Q: The target is a bacterial cytoplasmic protein: MDLPYATLDAAHRHSANHRAELERSDVCGCFFCKKTFEVREVEEWVEDESGTALCPYCGVDSVIGSASGFPVDDAGFIHAMHTRWFS

The starting binder is a nanobody: QLQLVESGGGLVQAGGSLRLSCTASGSTYIMGWFRQGPGKEREFVAVIRVRTGKTYYVDSVKGRFTISRDNAKNTLYLQMNSLKSEDTAVYYCAAQSLSYPRQFYWGKGTRVTVSS

Predicted structure:
Amino acid sequence: MDLPYATLDAAHRHSANHRAELERSDVCGCFFCKKTFEVREVEEWVEDESGTALCPYCGVDSVIGSASGFPVDDAGFIHAMHTRWFS
Amino acid sequence: QLQLVESGGGLVQAGGSLRLSCTASGSTYIMGWFRQGPGKEREFVAVIRVRTGKTYYVDSVKGRFTISRDNAKNTLYLQMNSLKSEDTAVYYCAAQSLSYPRQFYWGKGTRVTVSS
Repeated sequence: MDLPYATLDAAHRHSANHRAELERSDVCGCFFCKKTFEVREVEEWVEDESGTALCPYCGVDSVIGSASGFPVDDAGFIHAMHTRWFS
Repeated sequence: QLQLVESGGGLVQAGGSLRLSCTASGSTYIMGWFRQGPGKEREFVAVIRVRTGKTYYVDSVKGRFTISRDNAKNTLYLQMNSLKSEDTAVYYCAAQSLSYPRQFYWGKGTRVTVSS
């Protein structure tokens, strides 16, 4: 399934400066290593305006929380994000 | 912008070792190794956070592979020990900057073939 680039671009804006949103999220997904996890597993944050999570499994700032409204635990969505941003 | 040049790949028998190198042309925030085996998607192998030195590994290589970096030479290494045929892949060096849009930059890859 091909998602529109506008959708993938919107989702990408939720991967930084997002600490409060992640803290409200039931699940977080990393679109680099494709692991899912809970926000409490995040050990490191970039010291930016609002905090940017580093994935606890691969260390990349490619984390999106479910409170964003994007389906962060859906394999199709995560694959599309991975392809858009890391190919 | 950022250029990454890998070296050190080759043919090795199972149980053997190789050391991969990657030289970056500029400042990096994250560096790592990824690999793509025949007919497979590219997968994460190891990452190092440049500022802190913290390392991350995919489970299948833990205890066998070691990522490290020489800050003075701006060079990333991957020491691969106890190689298995399943480690056969093109290995890519990758790095990230903080510039927007945030992107990983990729090297051209170096081929590793593990014969059994």

How does it sit?

A: All structures and binding outcomes here are computed predictions, not experimental measurements. Numbering runs sequentially along each chain rather than by an antibody scheme.

The binder's Tyr56 lies against the target's Pro56–Gly59 loop, with binder Phe44 and Arg49 alongside. Binder Phe34 meets target Phe32, and binder Phe104 covers target Phe32, Val60 and Phe86. Salt bridges join binder Glu41, Lys54 and Arg102 to target Lys34, Glu43 and Asp61, respectively.

Q: What happens when the binder takes p.Arg49Lys, p.Lys54Asn, p.Tyr100His and p.Arg102Trp?

A: Arg49 touches target Leu54 and hydrogen-bonds to target Gly59's backbone, Lys54 and Arg102 have their salt bridges, and Tyr100 has no lasting partner. The modelled interaction gets weaker, and no reliable pose emerges. Losing positive charges beside acidic target residues may contribute, but no mutation is isolated.

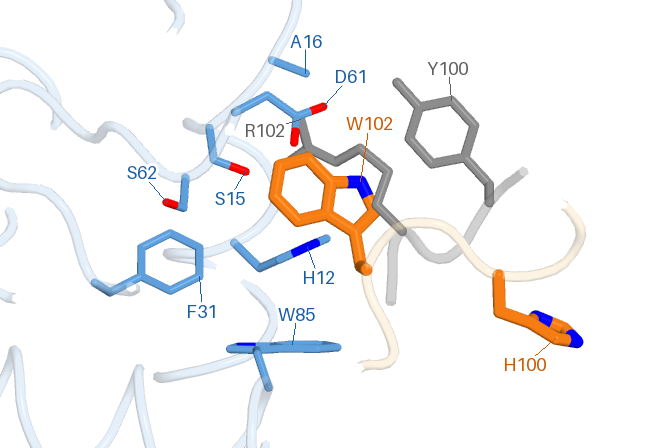
Mutations p.Arg102Trp and p.Tyr100His near target His12, Ser15 and Asp61, with old side chains gray, new ones orange and target residues blue. Each close-up shows one of several predicted models, with close polar atoms joined by dashes; the discussion ignores those that don't recur across predictions.

Q: And p.Tyr100Glu alone?

A: Tyr100 has no stable contact to lose, and predicted binding is about unchanged. Glutamate finds no partner either, suggesting a peripheral position, though binder Trp106 now meets target Phe86. The starting design remains the parent sequence.

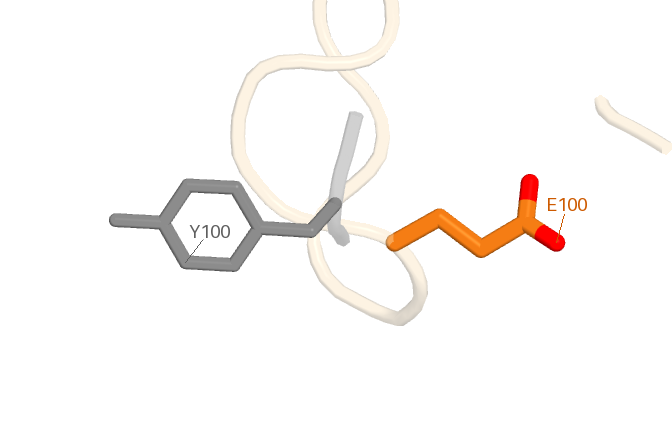
Mutation p.Tyr100Glu, with the old binder overlaid on the new pose and no target residue close enough to draw.

Q: What about p.Ile30Tyr, p.Arg49Lys, p.Tyr56Arg and p.Tyr100Trp?

A: Ile30 touches target Val60, Arg49 and Tyr56 hold the target loop, and Tyr100 is free. Tyr56 also hydrogen-bonds to target Glu44. This mutant is computed to be strongly unfavorable and cannot be placed with confidence, perhaps because the fit around that loop is disrupted.

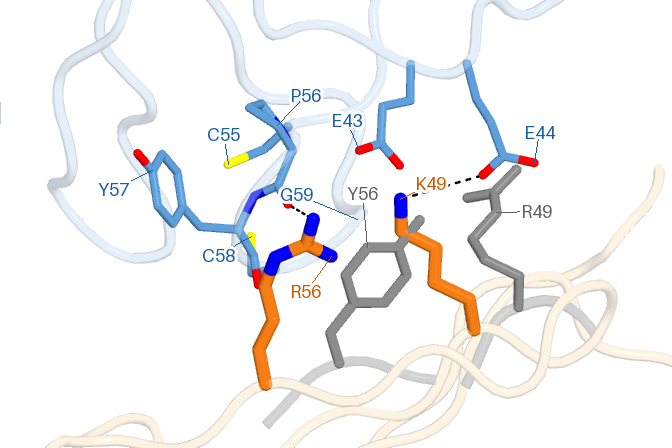
Mutations p.Tyr56Arg and p.Arg49Lys beside target Glu44 and Cys55–Gly59.

Q: How about p.Ile30Ala, p.Lys54Ser, p.Gln96Glu and p.Pro101Tyr?

A: Ile30 touches target Val60, Lys54 pairs with target Glu43, Gln96 hydrogen-bonds to target Asp61, and Pro101 has no regular partner. The combination is predicted to strengthen binding and becomes the parent sequence. Binder Ser54 and Thr52 both hydrogen-bond to target Glu44, while Ala30 and Tyr101 make no lasting contact. The new bonds may outweigh placing Glu96 near the similarly negative target Asp61.

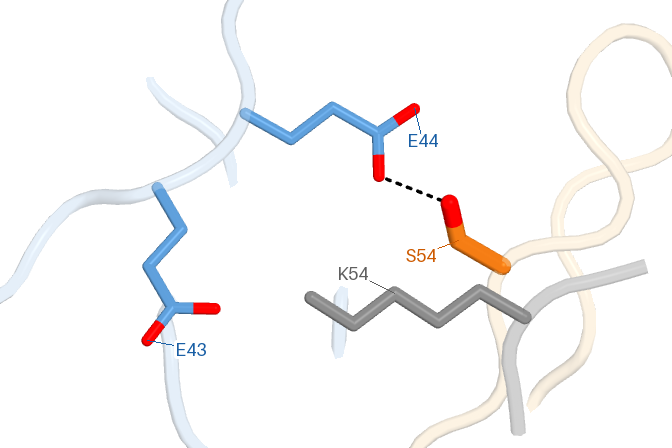
Mutation p.Lys54Ser beside target Glu43 and Glu44.

Q: What do p.Ser54Tyr and p.Phe104Leu do?

A: Ser54 bonds to target Glu44, and Phe104 covers the target's hydrophobic patch. The modelled interaction gets much weaker, with no dependable pose. Tyrosine may crowd the serine's site, or leucine may cover the patch less well than a ring.

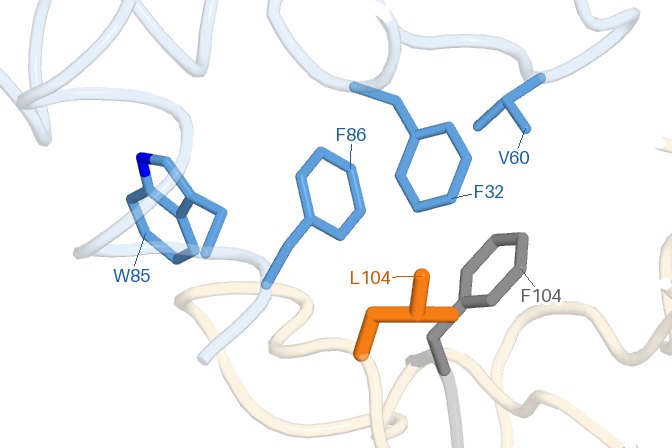
Mutation p.Phe104Leu among target Phe32, Val60, Trp85 and Phe86.

Q: And p.Arg51His with p.Arg102Asn?

A: Arg51 has no consistent contact, whereas Arg102 bonds to target Ser15 and pairs with target Asp61. The mutant is predicted to weaken binding sharply. Its placement is uncertain, but losing the salt bridge is a plausible cause.

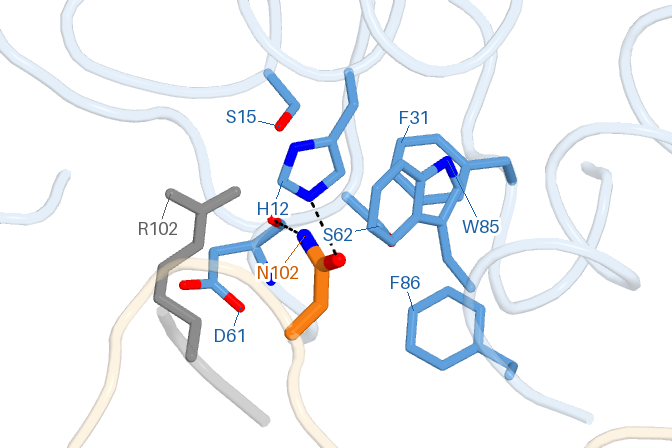
Mutation p.Arg102Asn near target His12, Ser15 and Asp61.

Q: What about p.Glu96Asn alone?

A: Glu96 sits near the negative charge of target Asp61. The mutation is computed to be very unfavorable, leaving no trustworthy pose. Removing the repulsion is evidently not enough; asparagine is one carbon shorter, so reach may matter.

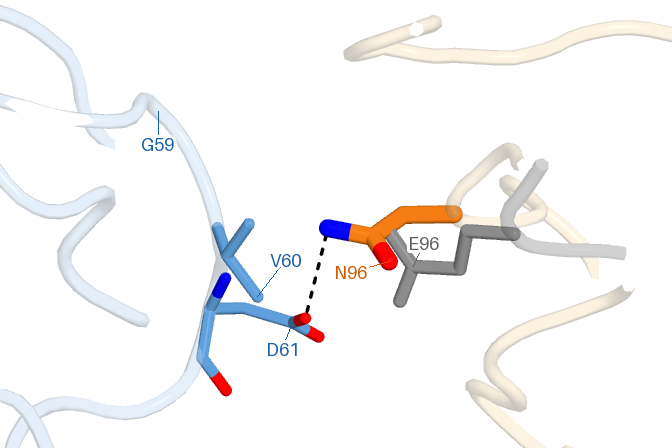
Mutation p.Glu96Asn beside target Gly59, Val60 and Asp61.

Q: How do p.Arg102Tyr and p.Phe104Glu fare?

A: Arg102 holds target Ser15 and Asp61, and Phe104 lies on the hydrophobic patch. The modelled interaction gets far weaker, and the pose is unresolved. Losing a salt bridge and putting a carboxylate against nonpolar groups could both be costly.

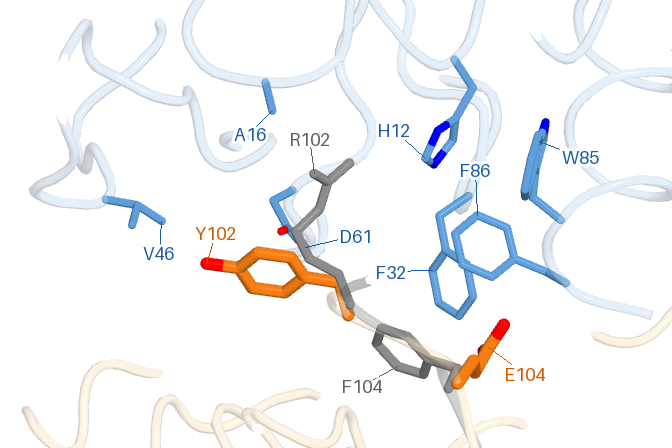
Mutations p.Arg102Tyr and p.Phe104Glu, overlaid on the earlier pose, near target Phe32, Asp61 and Phe86.

Q: What of p.Ala30Ile, p.Ser54Lys, p.Glu96Gln and p.Arg102Lys?

A: Ala30 is free, Ser54 bonds to target Glu44, and Glu96 and Arg102 both sit by target Asp61. The set is predicted to weaken binding. Ile30 regains target Val60 and Lys54 regains target Glu43. Gln96 only grazes target Asp61, while Lys102 keeps both target Ser15 and Asp61. The bonds from binder positions 52 and 54 to target Glu44 disappear, which may explain the decline.

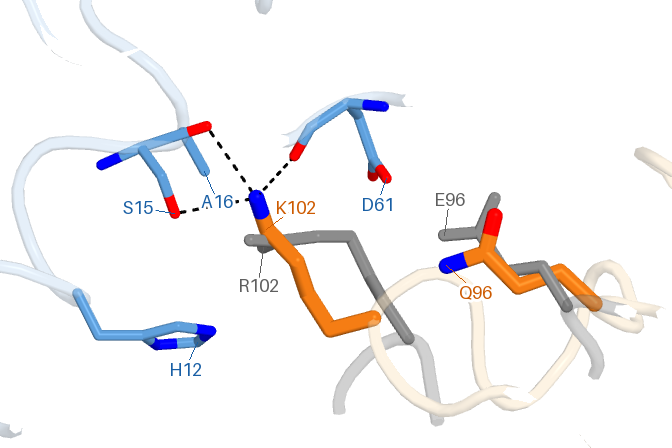
Mutations p.Arg102Lys and p.Glu96Gln near target Ser15 and Asp61.

Q: And p.Arg49Gln, p.Thr52Ser, p.Ser54Lys and p.Arg102Lys?

A: Arg49 holds target Leu54 and Gly59, Thr52 and Ser54 share target Glu44, and Arg102 pairs with target Asp61. This mutant is computed to be highly unfavorable, with no convincing pose. Disturbing several polar anchors together may be too much.

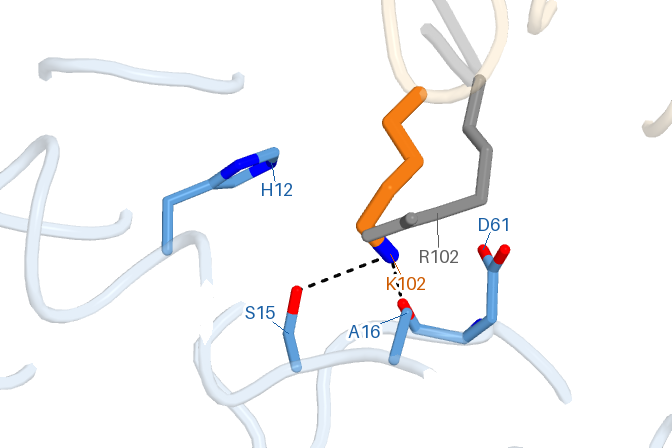
Mutation p.Arg102Lys beside target His12, Ser15, Ala16 and Asp61.

Q: What does p.Glu96Gln do alone?

A: Glu96 faces the like charge of target Asp61. The modelled interaction gets stronger, and this mutant becomes the parent sequence. Gln96 hydrogen-bonds to that aspartate and binder Arg102 now rests against it, though binder Trp106 leaves target Phe32. Glutamine probably suits because it keeps glutamate's length while replacing the charge with a hydrogen-bond donor.

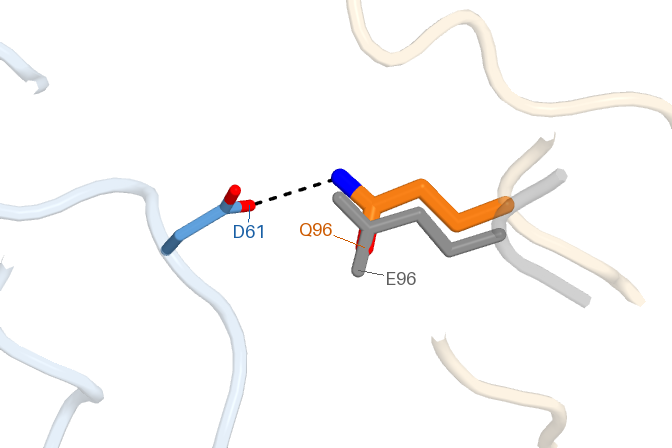
Mutation p.Glu96Gln beside target Asp61.

Q: And p.Ser54Lys alone?

A: Ser54 shares target Glu44 with binder Thr52. The mutation is predicted to weaken binding. Lys54 forms salt bridges with target Glu43 and Glu44, and binder Trp106 meets target Phe86, but Thr52 loses its bond. Short hydroxyl side chains may serve this site better than a flexible lysine, even with its complementary charge.

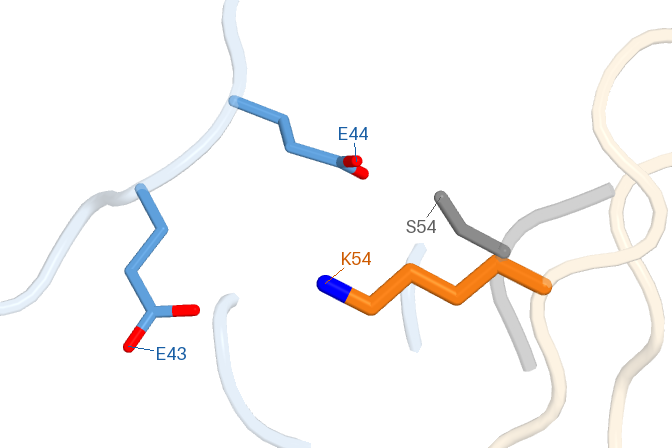
Mutation p.Ser54Lys beside target Glu43 and Glu44.

Q: How about p.Tyr101Phe with p.Arg102Asn?

A: Tyr101 brushes target His12, and Arg102 engages target Ser15 and Asp61. The pair is computed to be unfavorable. Phe101 just grazes target Asp61, while Asn102 bonds to target His12 and the backbone of target Asp61. Those bonds apparently cannot replace arginine's charge pairing and its bond to target Ser15.

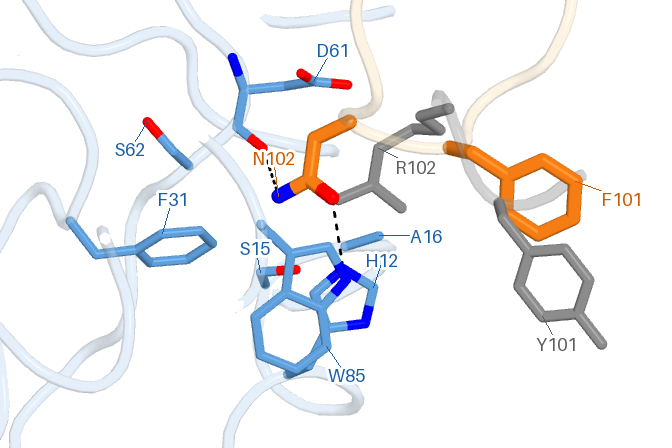
Mutations p.Arg102Asn and p.Tyr101Phe near target His12, Ser15 and Asp61.

Q: What about p.Ser54Leu, p.Gln96Tyr, p.Arg102Leu and p.Phe104Asn?

A: Ser54 holds target Glu44, Gln96 and Arg102 hold target Asp61, and Phe104 covers the hydrophobic patch. The modelled interaction gets much weaker, without a credible pose. The chemistry looks mismatched, with leucines at acidic sites and an amide at a nonpolar one.

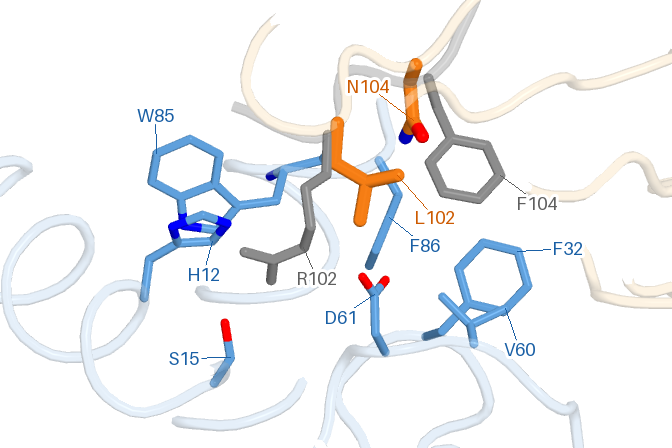
Mutations p.Arg102Leu and p.Phe104Asn, overlaid on the earlier pose, near target Phe32, Val60, Asp61 and Phe86.

Q: And p.Arg102Asn alone?

A: Arg102 bonds to target Ser15 and to both the backbone and side chain of target Asp61. The mutation is predicted to weaken binding greatly. Asn102 merely rests against target His12, supporting arginine's role as an anchor. The drop is smaller when p.Tyr101Phe accompanies it, for reasons Phe101's slight contact does not explain.

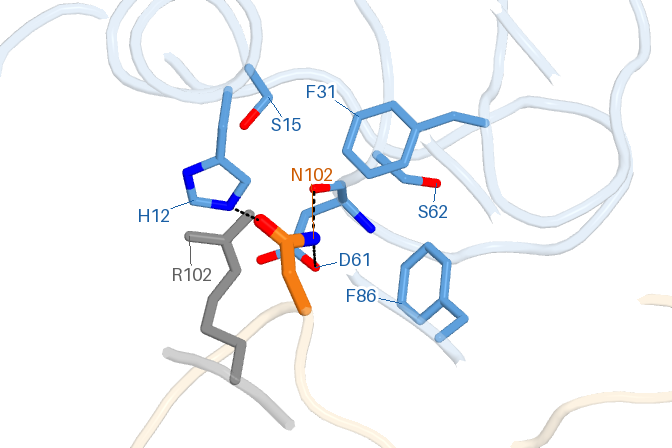
Mutation p.Arg102Asn, with the old binder overlaid on the new pose, near target His12, Ser15 and Asp61.

Q: What follows from p.Val47Tyr and p.Thr52Lys?

A: Val47 lightly touches target Phe32, Cys58 and Val60, and Thr52 bonds to target Glu44. The mutant is computed to be unfavorable. Tyr47 lies against target Phe32 and Val60, Lys52 pairs with target Glu44, and binder Glu41 and Phe44 gain target His79 and Cys33, respectively. However, binder Arg49 loses its hold on the loop and binder Ser54 its hydrogen bond, which may outweigh those gains.

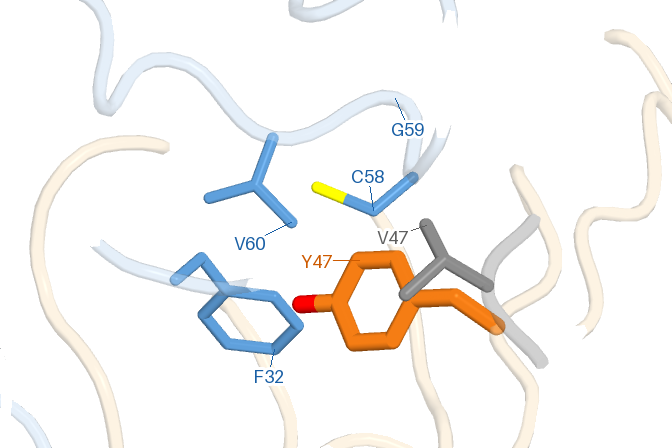
Mutation p.Val47Tyr beside target Phe32 and Cys58–Val60.

Q: How about p.Arg49Lys, p.Thr52Arg, p.Tyr56Ala and p.Tyr101Phe?

A: Arg49 and Tyr56 hold the target loop, Thr52 bonds to target Glu44, and Tyr101 skims target His12. The modelled interaction gets far weaker, and no clear pose emerges. Removing Tyr56's broad ring is a likely contributor, though it is not tested separately.

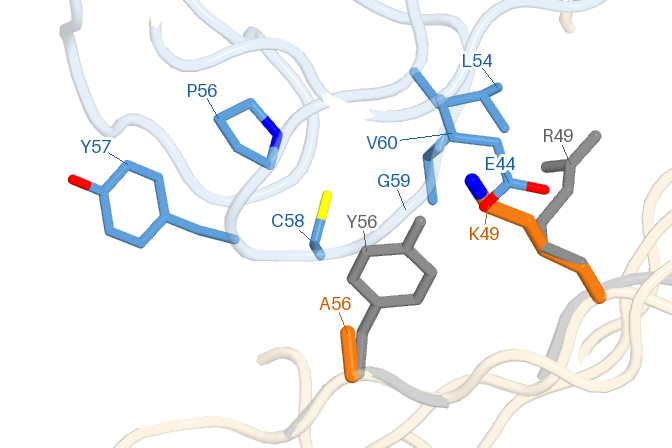
Mutations p.Tyr56Ala and p.Arg49Lys, overlaid on the earlier pose, near target Glu44, Leu54 and Pro56–Val60.

Q: And p.Tyr29Ser with p.Arg51Gln?

A: Neither Tyr29 nor Arg51 has a persistent target contact. The pair is computed to be favorable and becomes the parent sequence. Ser29 and Gln51 have none either, so the contacts do not explain the gain.

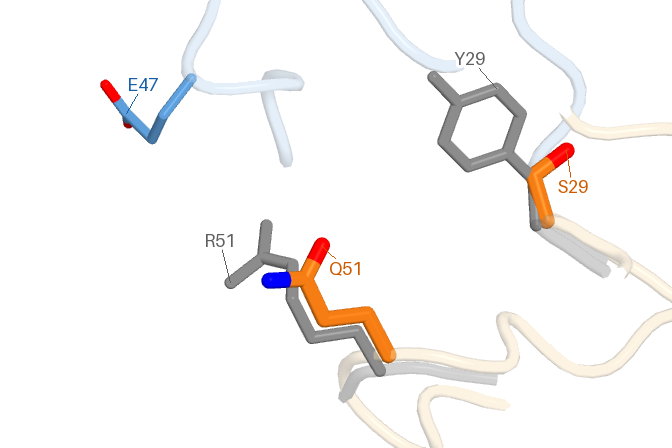
Mutations p.Tyr29Ser and p.Arg51Gln with target Glu47.

Q: Which design comes out best overall?

A: That latest parent sequence: QLQLVESGGGLVQAGGSLRLSCTASGSTSAMGWFRQGPGKEREFVAVIRVQTGSTYYVDSVKGRFTISRDNAKNTLYLQMNSLKSEDTAVYYCAAQSLSYYRQFYWGKGTRVTVSS

It carries p.Tyr29Ser, p.Ile30Ala, p.Arg51Gln, p.Lys54Ser and p.Pro101Tyr, with position 96 back to glutamine. Its predicted binding is far stronger than the starting design's, and confidence in the modelled interface is moderate.

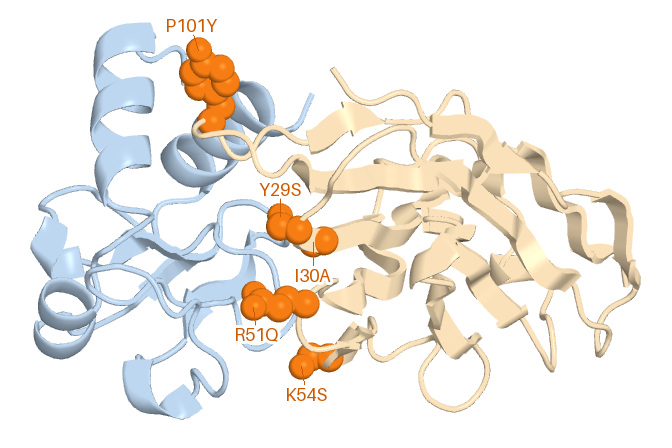
The final complex, with the target pale blue, the binder pale orange and side chains that differ from the start as orange spheres.

Q: What does this target want from a binder?

A: The predictions favor specific partners for two acidic residues. Target Asp61 is best served by binder Arg102 and a neutral donor of suitable length, Gln96. Target Glu44 suits the hydroxyls of binder Thr52, Ser54 and Tyr56.

They also favor keeping binder Tyr56, Arg49 and Phe44 along the target's Leu54–Gly59 loop, and the aromatic binder residues Phe34, Phe104 and Trp106 over the patch formed by target Phe32, Val60 and Phe86. Binder Glu41 pairs with target Lys34, and binder Arg42 bonds to target Phe86's backbone. Support for these positions comes only from modelled contacts and, for some, combined mutations.

The predictions argue against asparagine at binder position 96 or 102, negative charge at 96 and lysine at 54. An added salt bridge or larger ring may not pay if it displaces existing hydrogen bonds.